# Shaping a minibinder against NapF

The binder covers a surface made mostly of loops on NapF, a ferredoxin-type protein from Escherichia coli O157:H7. This surface mixes aromatic and other nonpolar side chains with charged groups and exposed backbone.

Target sequence: MKIDASRRGILTGRWRKASNGIRPPWSGDESHFLTHCTRCDACINACENNILQRGAGGYPSVNFKNNECSFCYACAQACPESLFSPRHTRAWDLQFTIGDACLAYQSVECRRCQDSCEPMAIIFRPTLSGIYQPQLNSQLCNGCGACAASCPVSAITAEYLHAH

Starting minibinder, 90 residues: DLIFDKIVRILRDNGVIILQERFRKYRTYDILILMIRHKNRDYILNIRKYEDGYVEVKLAPVDSERYRSFEADENESVKELSKKVEELLQ

All structures and outcomes here are computed, with binding judged by scoring predicted interfaces rather than by measurement.

At the start, binder loop residues 26–29 lie against target W26, E48, F71 and C72. The binder's strands cover target E118–M120 and Q139–L140, while its residues 50–52 meet target R87 and H88. Each variant is made from, and compared with, the working design, meaning the best one so far.

## The first strand and outlying loops

The change K for R at binder position 24, written R24->K, gives much stronger predicted binding. On the first strand, arginine rests against target E118 and forms a salt bridge, whereas lysine keeps the charge but only grazes it. Binder T28 also gains contact with target R87, though these contacts hardly explain so large a gain. K24 enters the working design.

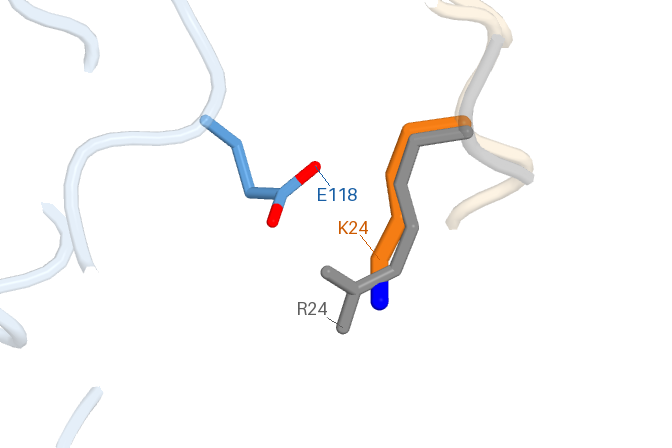
Binder R24->K beside target E118, with the old side chain gray, the new one orange and the target residue blue. Here and below, any dashes link polar atoms that lie close in one sampled model; some don't hold up in repeat predictions, and the text doesn't count them.

The variant combining Y50->L, D52->I and E65->Y is predicted to bind worse. Binder positions 50 and 52 both lose their hold on target H88. In another loop, Y65 lies against target A121–I123, N137 and L140 and hydrogen-bonds to the Q135 backbone, where glutamate made only glancing contacts. The binder sits differently, so the new contacts may come at the expense of the original fit. The changes are dropped.

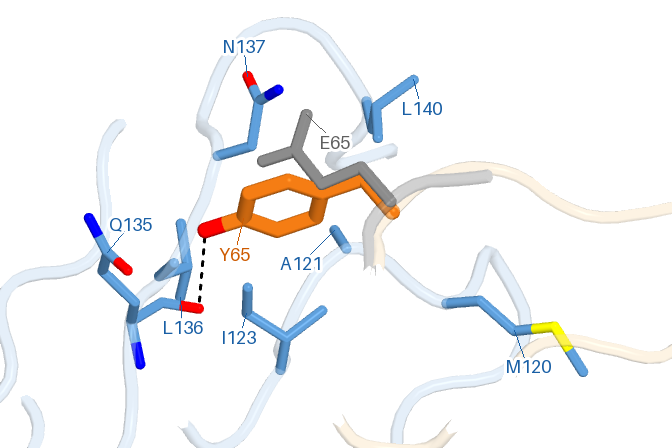
E65->Y near target A121, I123, Q135, N137 and L140, with the old binder overlaid on the new pose.

Together, Q20->L, R22->V, K24->Y and E56->D are far inferior by the score. Beforehand, binder R22 hydrogen-bonds to the backbone of target C117 and E118, and binder E56, on the fourth strand, pairs with target R90. Afterwards the binder cannot be placed reliably. Valine cannot supply arginine's hydrogen bonds, which is one plausible cause, but no change is isolated and none is kept.

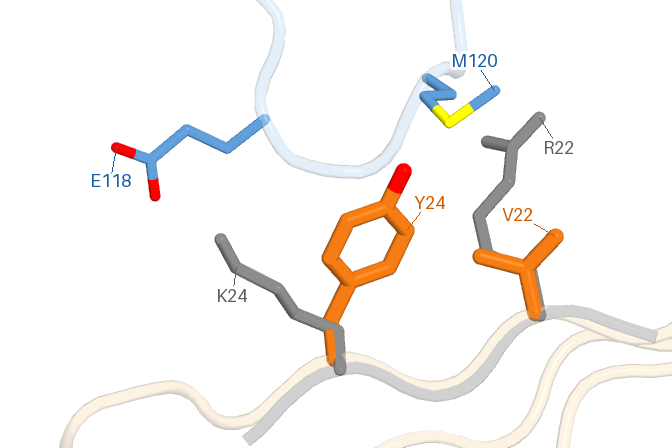
R22->V and K24->Y near target E118 and M120, with the old binder overlaid on the new pose.

## Around target C72 and M120

On its own, R27->Y makes a much poorer predicted binder. The loop arginine forms a salt bridge with target E48 and leans on C72, while the tyrosine variant has no dependable docked arrangement to explain the result. The working design stays as it is.

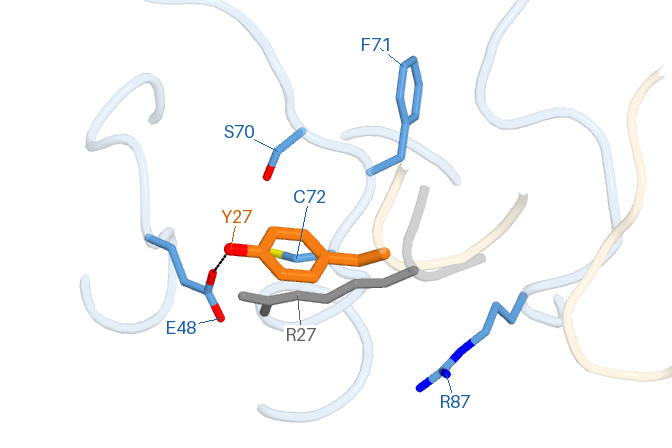
R27->Y with target E48, S70, F71, C72 and R87.

With Q20->W, predicted binding is weaker. On the first strand, glutamine only brushes target M120, and tryptophan settles against it. Binder R22 gains a salt bridge to target E118, but binder T28 loses target R87. An aromatic ring usually suits methionine, so the local contact does not explain the decline. Q20 stays.

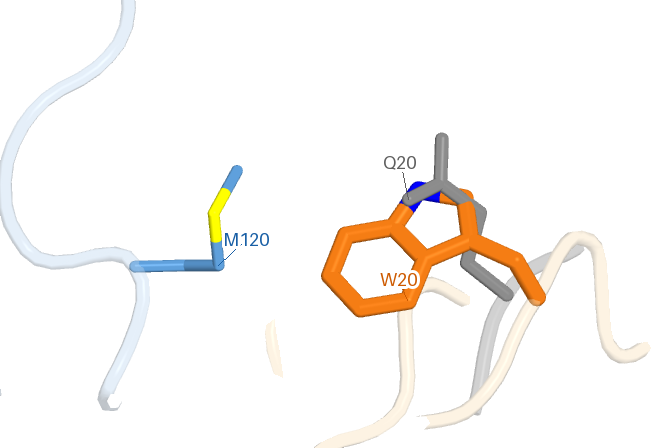
Q20->W beside target M120.

A variant carrying R27->Y, R48->E, A60->G and K83->R is predicted to bind far worse. Binder Y27 trades the salt bridge for contact with target S70 and still meets C72. Binder E48, on the third strand, turns a like-charge encounter with target R90 into a salt bridge. Glycine at 60 gives up alanine's snug contact with target L140, and helical position 83 stays off the interface. Binder K58 and S64 lose hydrogen bonds to target Q139 and N137, suggesting that this edge loosens. The set is discarded.

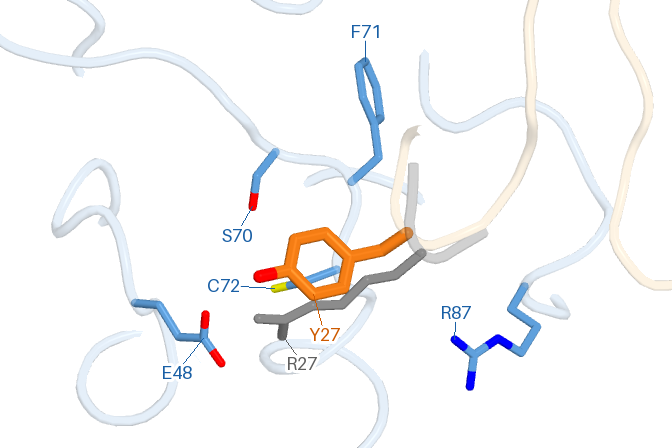
R27->Y among target E48, S70, F71, C72 and R87.

Combining R27->Y, I31->L, E65->Q and Y67->A yields a far better predicted binder. Y27 again meets target S70 and C72. On the second strand, L31 reaches target P119, which isoleucine did not steadily touch, and binder I44 and V62 gain contact with target I123. Binder Q65 remains peripheral, and A67 preserves contact with target Q139.

Closer nonpolar packing may account for the gain, though no single change can be credited. All four are carried forward, showing that a change predicted to be harmful alone can belong to a favorable combination.

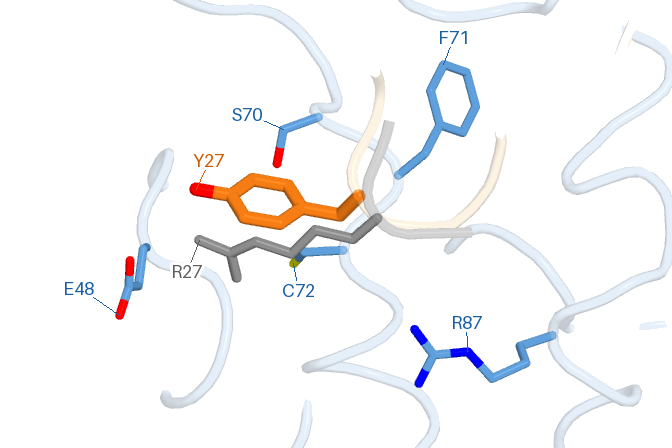
R27->Y shown with target S70, F71 and C72, along with E48 and R87.

## The sheet and the loops facing target C72 and H88

The F23->E variant is slightly superior by the score. Neither side chain at this first-strand position steadily touches the target. Binder R22 loses contact with target M120 and binder D52 loses a hydrogen bond to target H88, so the contacts leave the small gain unexplained. E23 is retained.

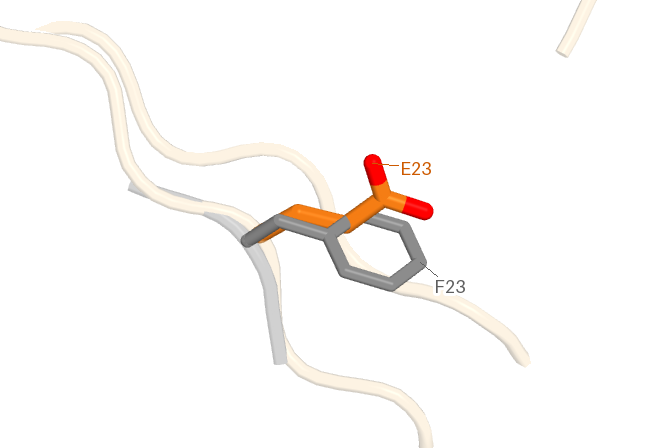
F23->E, with no target residue near enough to be drawn.

Making Y27->H, I47->V and R48->N together is predicted to be helpful. Histidine keeps target C72 but lets go of S70 and F71, while position 47 has no steady contact either way. N48 gives up contact with target N142 and removes a positive charge near target R90, which may relieve repulsion. Binder E51 now rests on target R87, binder D52 regains its hydrogen bond to target H88, and binder K58 meets target L140. This becomes the working design.

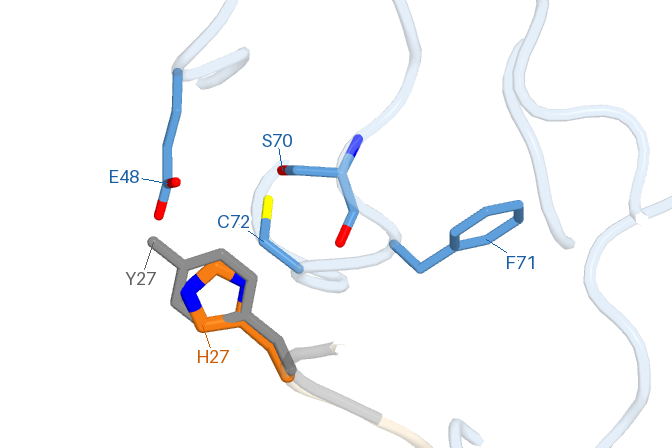
Y27->H near target E48, S70, F71 and C72.

The set Q20->R, H27->Y and D52->S leaves predicted binding about the same. R20 only skims target M120, Y27 spreads across target S70–C72, and S52 touches target H88 without aspartate's hydrogen bond. Backbone hydrogen bonds are lost at binder T28 and S64 and gained at A67, so gains and losses may cancel. The set is not adopted.

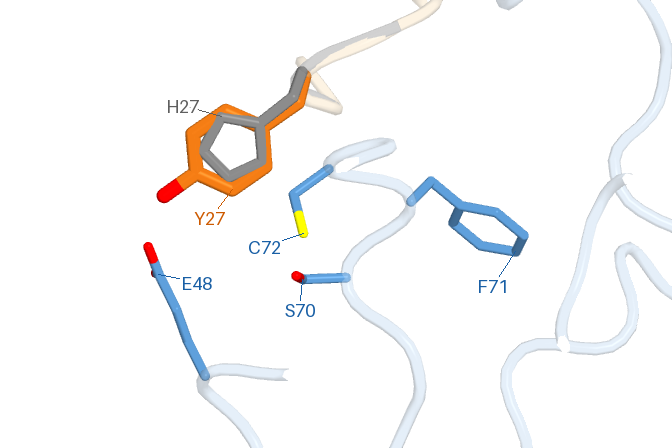
H27->Y near target E48, S70, F71 and C72.

## The rim of the interface

Shortening a loop side chain with Q65->N is predicted to be harmless, with no clear benefit. A backbone hydrogen bond from Q65 to target Q139 gives way to a hydrogen bond from N65 to target Q135, plausibly an even exchange. New contacts from binder Y50 to target H88 and T89 bring no evident advantage, and Q65 remains.

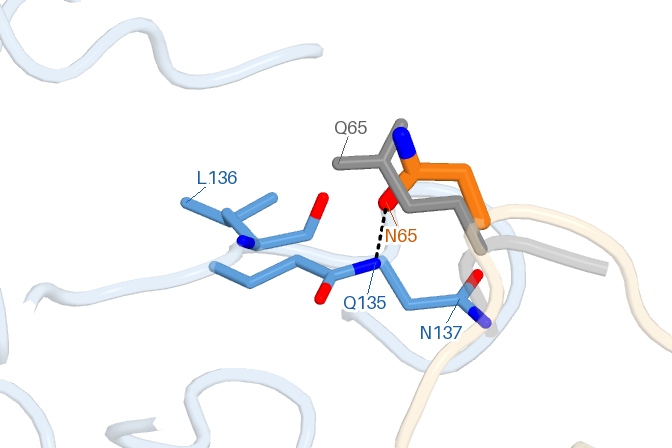
Q65->N beside target Q135, L136 and N137.

With L2->Y, I17->K, R41->K and E51->D, the design is inferior by the score. The first three positions make no steady target contact. D51 keeps the salt bridge to target R87 but loses the packing that the longer glutamate provides. Either that shorter reach or effects on the binder's own fold could be responsible. None of the changes is kept.

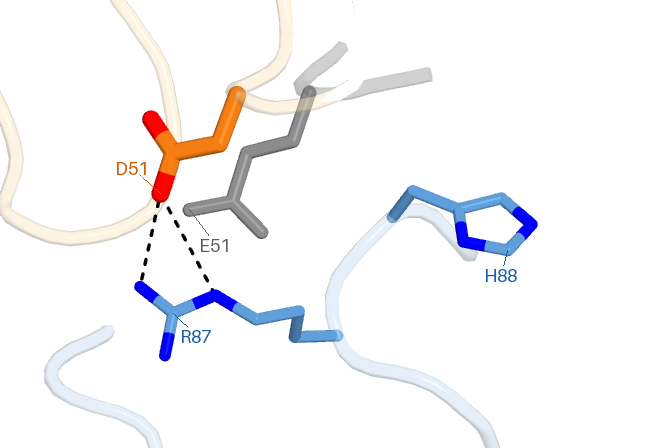
E51->D beside target R87 and H88.

The combination K24->S, H27->I, D52->G and V62->E is predicted to be harmful. S24 hydrogen-bonds to target E118, I27 still meets target C72, and E62 gains a salt bridge to target R125. However, G52 loses target H88, binder T28 leaves target W26, and binder K58 no longer lies against target L140. These losses may outweigh the new polar contacts, and the working design is unchanged.

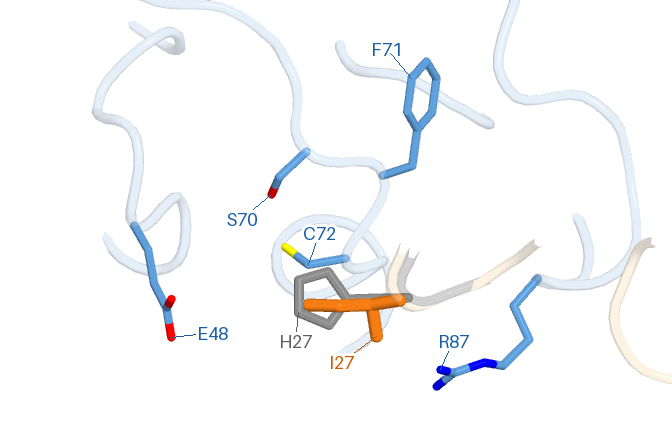
H27->I with target E48, S70, F71, C72 and R87.

Taken alone, H27->Y is about equal by the score. Tyrosine adds target S70 to the C72 contact that histidine already makes, suggesting that either ring serves in this setting. H27 stays.

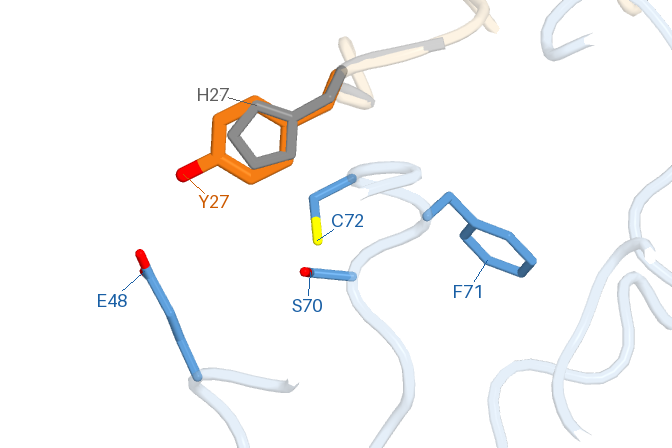
H27->Y beside target E48, S70, F71 and C72.

## The whole interface

The best design overall carries F23->E, R24->K, R27->H, I31->L, I47->V, R48->N, E65->Q and Y67->A. It is predicted to bind far better than the start, with a confidently modelled interface.

Final sequence: DLIFDKIVRILRDNGVIILQEREKKYHTYDLLILMIRHKNRDYILNVNKYEDGYVEVKLAPVDSQRARSFEADENESVKELSKKVEELLQ

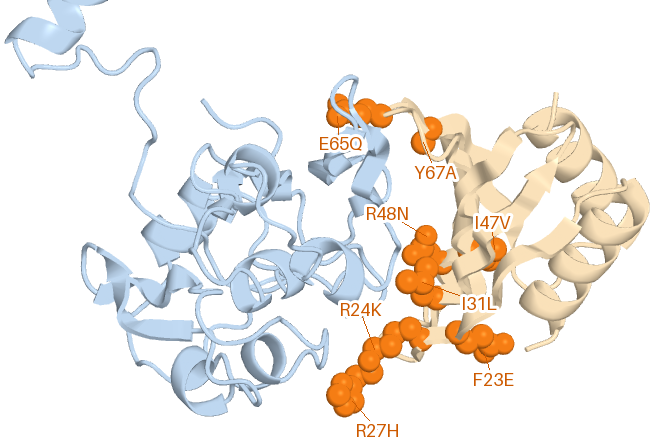
The final complex, with the target pale blue, the binder pale orange and side chains that differ from the start as orange spheres.

The predictions favor a nonpolar strand face, with binder L31, I33, I44 and A60 covering target P119, M120, I123 and L140. Around it, binder R22, N46 and K58 supply hydrogen bonds to target backbone, and lysine is preferred to arginine at binder position 24. Binder Y26, T28 and Y29 hold target F71, although they are never varied. Beside them, position 27 accepts histidine or tyrosine in the final setting.

At the target's R87–R90 stretch, the favored design has a long acidic side chain at binder 51, a small polar one at 52 that still reaches target H88, and a neutral one at 48. The predictions disfavor tryptophan at binder 20, as well as combinations that remove R22, put glycine at 52 or 60, or abandon target H88. Added bulk or a new salt bridge does not ensure stronger predicted binding, so each change is best judged by what happens across the whole interface.